# Fitting an antibody to a PqqD family chaperone

This site posed a mixed chemical problem: a binder had to accommodate greasy side chains, backbone hydrogen-bonding groups and acidic residues across neighboring strands, loops and helices. The target was a PqqD family peptide modification chaperone from Cyanophyceae, and the binder was an antibody Fv.

Target sequence: MSVLKAAPAITVDSTVVCIGNQVSSSLEDGAVLLDLDSGVYYGLNSIGFYIWTLMKSPIRIGHLLSCLLEDYEVDPQVCEQEVLDLARSLASEGLIQVVTEACP

Starting design: VH: QVHLVQSGSELKKPGASVKVSCKASGYSFGYLNIKWVRQAPGQGLEWMGWIFALIGKTAYAQGFTGRFVFSLDTSVDTAFLEISSLKTEDTGIYYCATPPFPDLYIGGGDDTSKDVWGRGTLVTVSS VL: QSVLTQPPSASGTPGQSVNISCSGSSSNIGRYGVYWYQQLPGTAPKLLIYRNNQLLSGVPDRFSGSKSDTSASLAISGLRSEDEADYYCATADSGLKAFLFGGGTKLTVL

Modelled complex:
């Protein structure tokens, strides 16, 4: 039933994965991420970098939230909003994409 | 505050070489990702490529892969652009910039992108 | 013959709004964040907008950016004489593996 189409809105039901050609370098409180195709680089705090590494394999946002809530003492509603905001920001920079499953 | 100080104007003949410097100051982490941009007289901006010392990578846009060499001396926080075998079409203003640095955060206030440009170095190649 | 196509000029009167378009393709605007730069006469470029619609700190909120499919737009409301400048869109391109500037738009405030 799924049809490949232009970037759908990211929700907790979305599955995302990193795309493109990036390298990172760890800092004391996070990481610097460089997109080798654009030369644009990004700062991520420790939690943001952790999230980005989880997205190196396809992951549903809801599952990613569960991982974070097990590992960190955070308000679940704030965590959800912040993860969705981060995912939308990453997608808008072309660093991740939504994976659309094809109907079997 | 961070700023980039570029070397002064250069007047050269075809076939010569030029080396433009771009000194960073106020840089708290010493991480230099320098983008080079050319602007021919009366023309638009051309992205030339970048050098990022933290990861030891350099990239050149198509058309800049031969006579153009980026380098970095981290002991004095200075980036260099060297152009060999100068041609008259190399005439223009050469900018160094730190590219946008959009911070992507969880749980904190967003830091703003840093966008710092040198004032440009005019290179004139005339016979 | 820029890959990112902008009108060469635009104009408006003080207090009005103006839009500057930037047309690209699925390999650039359709995939990557769009950036907008302002270049005042005789000065270096200055970033206004990143990630399609995010204002850099210190940029007045009368500047805004948007993107739809493979096109982007910079809007300036409440136009002022100091907005007279060249404006460039910019983004990455996956096919060229490069960062690209549009051809630029000269904005005149009449």
């Amino acid at each position: 039933m799924s049809v490949l189409k232009a970037a759908p809105a990211i929700t907790v039901d979305s599955t995302v994965v990193c795309i493109g050609n990036q390298v990172s370098s760890s800092l004391e409180d996070g990481a610097v991420l460089l997109d080798l195709d654009s030369g644009v680089y990004y700062g991520l705090n420790s939690i943001g970098f952790y999230i980005w590494t989880l997205m190196k394999s396809p992951i549903r946002i809801g599952h990613l939230l569960s991982c974070l809530l097990e590992d960190y003492e955070v308000d679940p509603q704030v965590c959800e909003q912040e993860v969705l905001d981060l995912a939308r920001s990453l997608a808008s920079e072309g660093l991740i994409q939504v994976v659309t499953e094809a109907c079997p | 505050q961070v700023h980039l100080v570029q070397s002064g104007s250069e007047l050269k003949k075809p076939g010569a070489s030029v080396k433009v410097s771009c000194k960073a100051s106020g840089y708290s982490f010493g991480y230099l990702n320098i983008k080079w941009v050319r602007q021919a007289p009366g023309q638009g901006l051309e992205w030339m490529g970048w050098i990022f010392a933290l990861i030891g990578k350099t990239a050149y846009a198509q058309g800049f892969t031969g006579r153009f060499v980026f380098s970095l001396d981290t002991s004095v926080d200075t980036a260099f652009l060297e152009i060999s075998s100068l041609k008259t079409e190399d005439t223009g203003i050469y900018y160094c910039a730190t590219p946008p640095f959009p911070d992507l955060y969880i749980g904190g206030g967003d830091d703003t992108s840093k966008d710092v440009w040198g004032r440009g170095t005019l290179v004139t190649v005339s016979s | 013959q820029s890959v990112l196509t902008q009108p060469p000029s635009a104009s408006g009167t003080p207090g009005q709004s103006v839009n500057i378009s930037c047309s690209g393709s699925s390999s650039n605007i359709g995939r990557y964040g769009v950036y907008w730069y302002q270049q005042l006469p005789g000065t270096a470029p200055k970033l206004l907008i990143y990630r399609n619609n995010q204002l850099l700190s210190g940029v007045p909120d009368r500047f805004s950016g948007s993107k739809s499919d493979t096109s982007a737009s910079l809007a300036i409301s409440g136009l002022r004489s100091e907005d007279e400048a060249d404006y460039y869109c910019a983004t990455a391109d996956s096919g060229l593996k490069a960062f690209l500037f549009g051809g630029g738009t000269k904005l005149t405030v009449l």

All structures and outcomes were computed, and none was confirmed by experiment. Numbering runs sequentially along each chain, and residues without a heavy-chain or light-chain label belong to the target. Each round modified the best design so far and was compared with it.

## Around the strands and acidic loop

Round 1 combined heavy-chain Y27K with light-chain K97Q and was predicted to bind worse. The tyrosine had made no steady contact, and the original lysine had only grazed D37. The variant could not be placed reliably, leaving the loss unexplained.

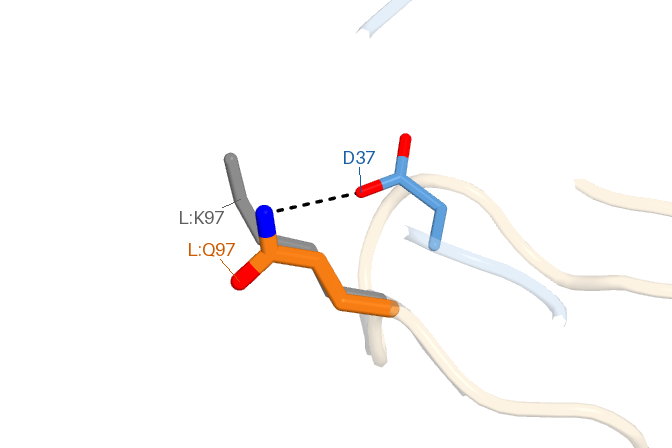
Light-chain K97Q beside D37, with the old side chain gray, the new one orange and the target blue. Dashes in these pictures mark polar contacts in a single prediction; the text counts only contacts that most of the models share.

Round 2, heavy-chain K57R with light-chain Y35K, was predicted to bind far worse. The original lysine had rested against L36, and the tyrosine had hydrogen-bonded to E93. No dependable model showed what replaced those contacts.

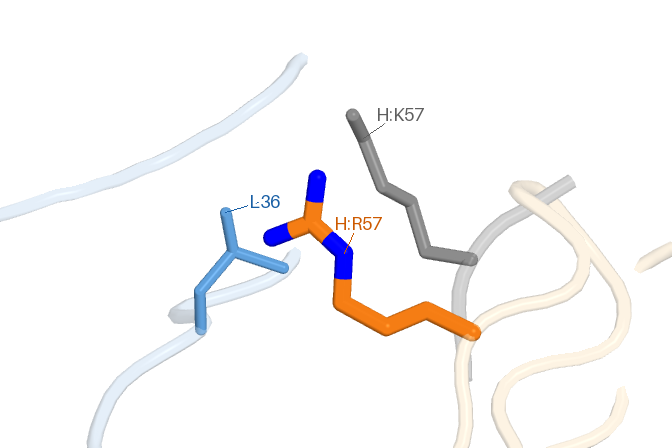
Heavy-chain K57R beside target L36.

Heavy-chain I106M and light-chain R51K made predicted binding worse in round 3. Methionine kept the backbone hydrogen bond to N45 but traded L86 for I47, I51 and E82. Lysine touched only E93, whereas arginine's broader tip had also covered S89 and S92. Either change could have been responsible.

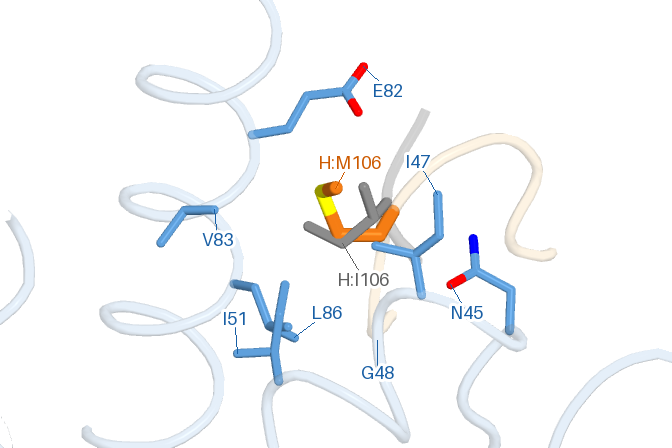
Heavy-chain I106M among target N45, I47, I51, E82 and L86.

Round 4 paired heavy-chain W50N with heavy-chain L104H and was predicted to bind worse. Tryptophan had covered L34, L36 and G39, while leucine had met Y42, S89 and L90. More polar replacements probably suited these largely greasy patches less well, although the variant's placement was uncertain.

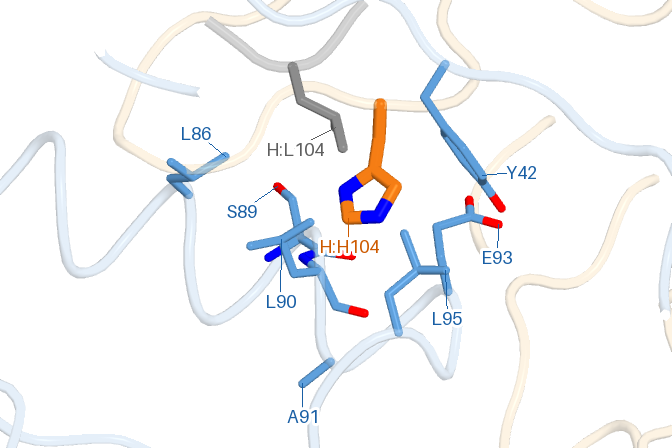
Heavy-chain L104H, laid onto the earlier pose, near target Y42, S89 and L90.

With heavy-chain F52I and light-chain R31I, round 5 was predicted to bind far worse. Phenylalanine had lain against V32, L34 and Y41, while arginine had made only glancing contacts. Losing the flat ring was a plausible cause, but no reliable pose emerged to test this.

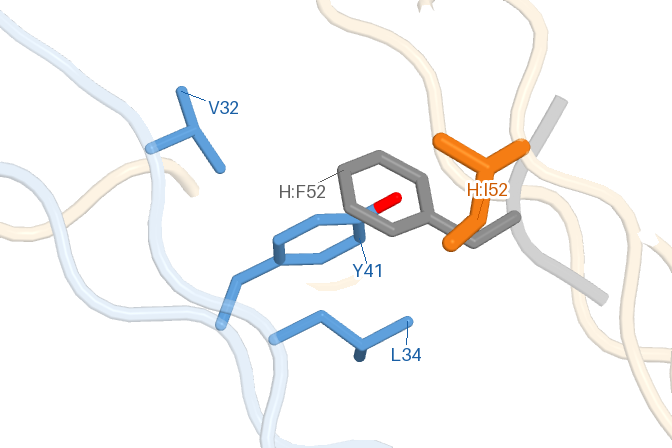
Heavy-chain F52I beside target V32, L34 and Y41.

## The strand edge and nearby acids

Round 6 introduced heavy-chain Y105N and light-chain Y32R, was predicted to bind better, and was carried forward. Asparagine kept the contact with N45, added a hydrogen bond to its backbone and reached L44. Where the light-chain tyrosine had merely brushed the surface, arginine formed a salt bridge with D35 and a hydrogen bond to the E93 backbone. Its charged tip carries several hydrogen-bond donors, which suits such paired roles, though either mutation could have supplied the gain.

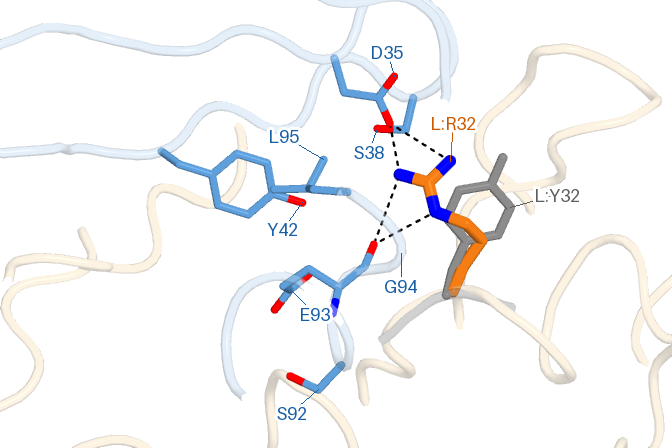
Light-chain Y32R near target D35 and E93.

Heavy-chain P102I and heavy-chain D103Q gave better predicted binding in round 7, and both were kept. Isoleucine retained proline's contacts with Y42 and G43, adding packing against V40 and a backbone hydrogen bond with Y41. Proline lacks an amide hydrogen, so replacing it probably let the loop pair more fully with the target strand. Glutamine settled against G43, which aspartate had scarcely reached.

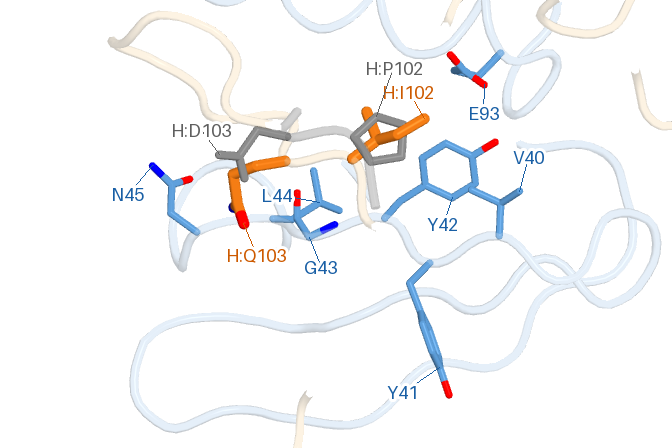
Heavy-chain P102I and D103Q along target V40, Y41, Y42 and G43.

Round 8, heavy-chain F101Y with heavy-chain D110I, was predicted to bind worse. Tyrosine met Y41 and G43 as phenylalanine had, and isoleucine grazed S89 where aspartate had lacked a steady partner. The cost may have been indirect: heavy-chain N33 lost its hydrogen bond to Y41, and heavy-chain F52 left G39.

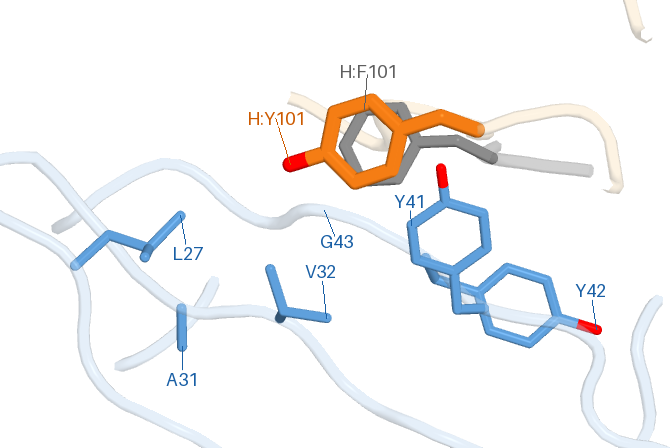
Heavy-chain F101Y near target V32, Y41 and G43.

In round 9, the design with heavy-chain N33Q and light-chain G33N was predicted to bind worse. The longer glutamine hydrogen-bonded to the G39 backbone instead of Y41. The new asparagine still bonded to the S92 backbone and also engaged E93, but light-chain R32 lost its E93 bond and light-chain R51 left S92. New contacts apparently failed to repay those displaced.

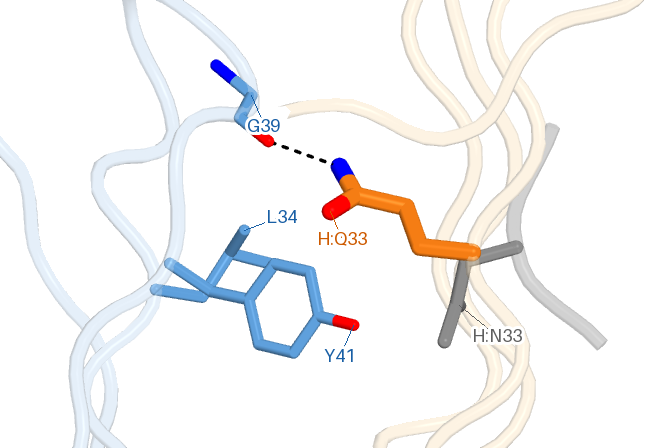
Heavy-chain N33Q beside target L34, G39 and Y41.

Round 10 combined heavy-chain F29R with heavy-chain I102E, and predicted binding was worse. Arginine gave up phenylalanine's packing against L27 and V32. Glutamate preserved the strand pairing but lost V40 and brought negative charge close to E93. Lost packing and repulsion could both have contributed.

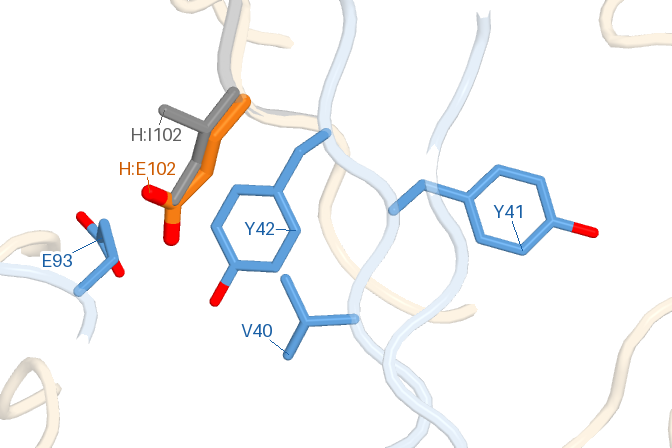
Heavy-chain I102E near target V40, Y42 and E93.

## The helical face

Heavy-chain L54F and heavy-chain L104K left the round 11 design predicted to bind far worse. Phenylalanine contacted S25 instead of Y41. Lysine kept leucine's Y42 and G43 contacts, reached L44, hydrogen-bonded to S89 and formed a salt bridge with E93. However, heavy-chain N105 lost its hold on N45. Stripping water from a charged group may also have cost more than the new bonds returned.

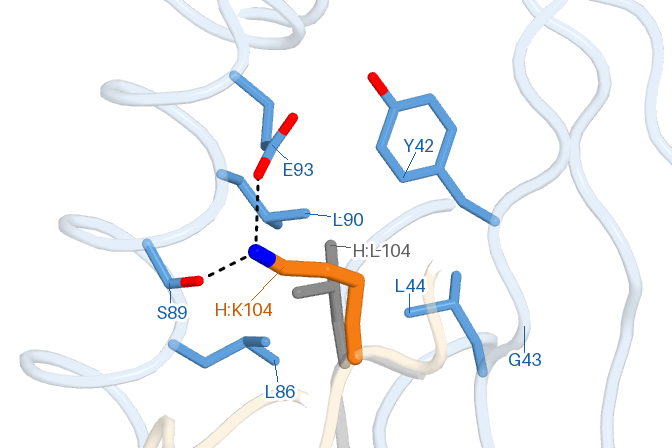
Heavy-chain L104K among target Y42, L44, S89 and E93.

Round 12, heavy-chain L104I with heavy-chain I106F, was predicted to bind better and became the best design so far. The new isoleucine added L44 and L90 to leucine's Y42 contact. Phenylalanine retained I47, E82 and V83 while reaching I51, C79 and L86. The backbone bonds to G43 and N45 survived, so together the mutations seemed to fill the hydrophobic space along the helices without disturbing the loop.

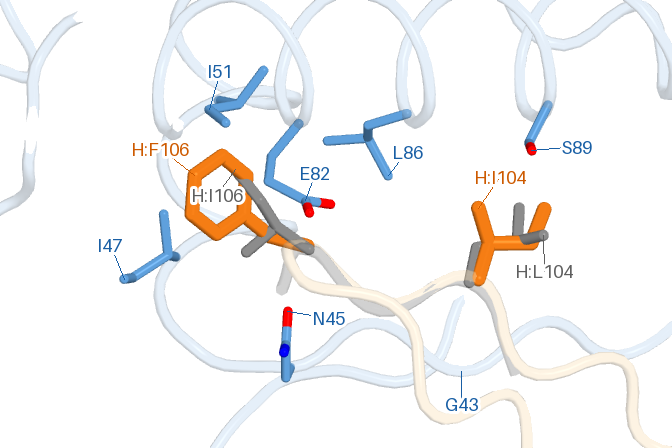
Heavy-chain L104I and I106F near target G43, N45, I47, I51 and L86.

## The strand face and flanking loops

Round 13 brought heavy-chain P99A and heavy-chain I102V and was predicted to bind worse. Alanine, like proline, made only glancing contact, and valine kept isoleucine's strand bonds and Y42 packing. Heavy-chain F106 lost C79, but the contacts offered no clear explanation.

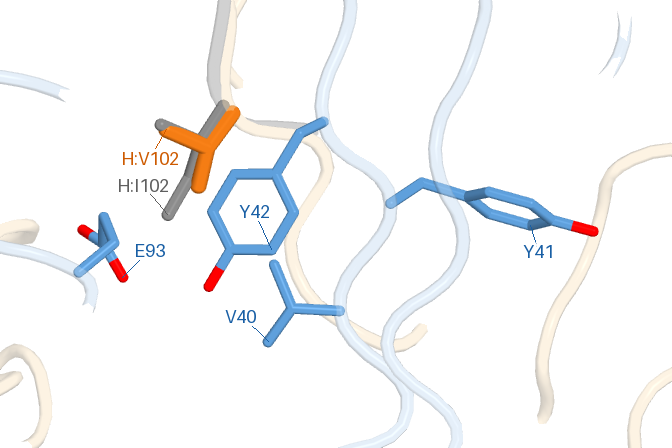
Heavy-chain I102V beside target V40, Y41 and Y42.

With heavy-chain P99E and light-chain G33K, round 14 was predicted to bind far worse. Glutamate pressed against G39, which proline had only brushed, and lysine, like glycine, bonded to the S92 backbone. Heavy-chain W50 lost L36, heavy-chain I104 lost L44 and light-chain R51 lost S92. Despite gains elsewhere, the larger, charged residues may have unsettled the fit.

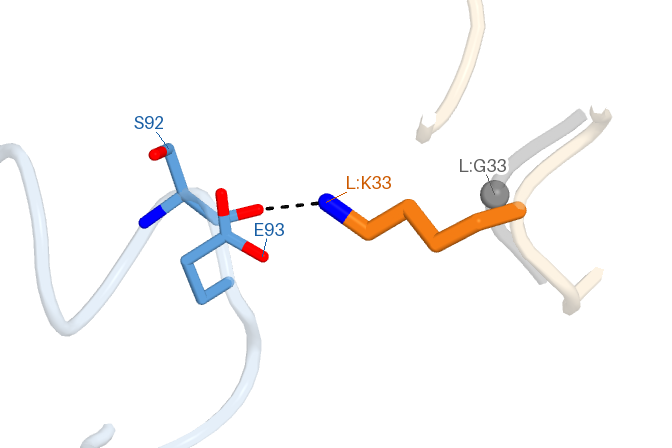
Light-chain G33K near target S92 and E93, with the old binder laid onto the new pose.

Heavy-chain W50R and light-chain R51H led to worse predicted binding in round 15. The new arginine exchanged tryptophan's packing against L34, L36 and G39 for hydrogen bonds to the L36 and D37 backbones. Histidine hydrogen-bonded to S92 and E93 but lacked the earlier E93 salt bridge. These bonds seemed a poor trade for aromatic coverage and charge pairing.

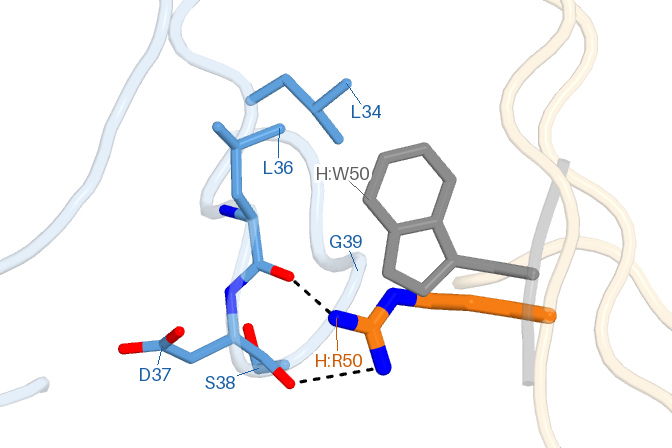
Heavy-chain W50R beside target L34, L36, D37 and G39.

Round 16, heavy-chain I55F with light-chain K97R, was predicted to bind about as well and was not kept. Phenylalanine extended the L34 contact to V23, S24 and S25, and arginine added a salt bridge where lysine had simply touched D37. The extra contacts brought no evident net benefit.

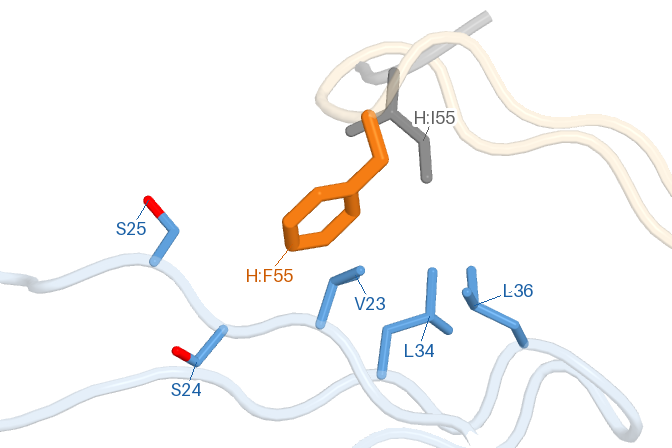
Heavy-chain I55F near target V23, S24, S25 and L34.

## The whole interface

The best design overall came from round 12 and was predicted to bind far better than the start, with a confidently modelled interface. It carried heavy-chain P102I, D103Q, L104I, Y105N and I106F, plus light-chain Y32R.

Final design: VH: QVHLVQSGSELKKPGASVKVSCKASGYSFGYLNIKWVRQAPGQGLEWMGWIFALIGKTAYAQGFTGRFVFSLDTSVDTAFLEISSLKTEDTGIYYCATPPFIQINFGGGDDTSKDVWGRGTLVTVSS VL: QSVLTQPPSASGTPGQSVNISCSGSSSNIGRRGVYWYQQLPGTAPKLLIYRNNQLLSGVPDRFSGSKSDTSASLAISGLRSEDEADYYCATADSGLKAFLFGGGTKLTVL

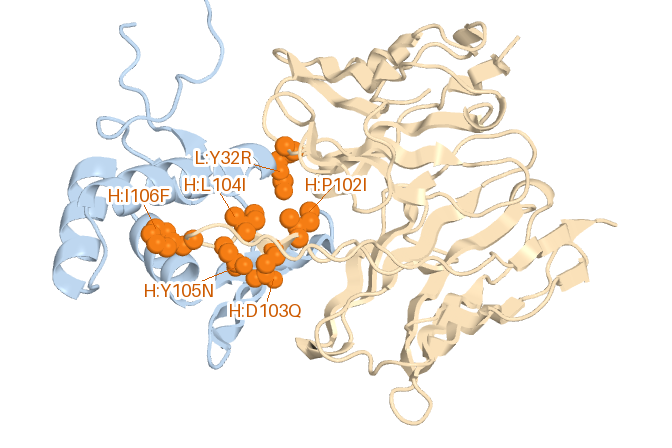
The final complex, with the target pale blue, the binder pale orange and the changed side chains as orange spheres.

The predictions favored a third heavy-chain binding loop that hydrogen-bonded through its backbone to Y41, G43 and N45. Along it, they preferred hydrophobic heavy-chain I102 and I104 against Y42, neutral polar heavy-chain Q103 and N105 beside the strand, and aromatic heavy-chain F106 against the helices. Heavy-chain W50, F52 and F101 supplied rings to cover the strand face. Light-chain R32 and R51 supplied positive charge for D35 and E93, while the small light-chain G33 met the S92 backbone.

Because mutations came in pairs, these individual preferences remained inferences. The predictions argued against removing those rings, placing charge at heavy-chain positions 99, 102 or 104, enlarging light-chain G33, and adding polar bonds at the expense of established packing.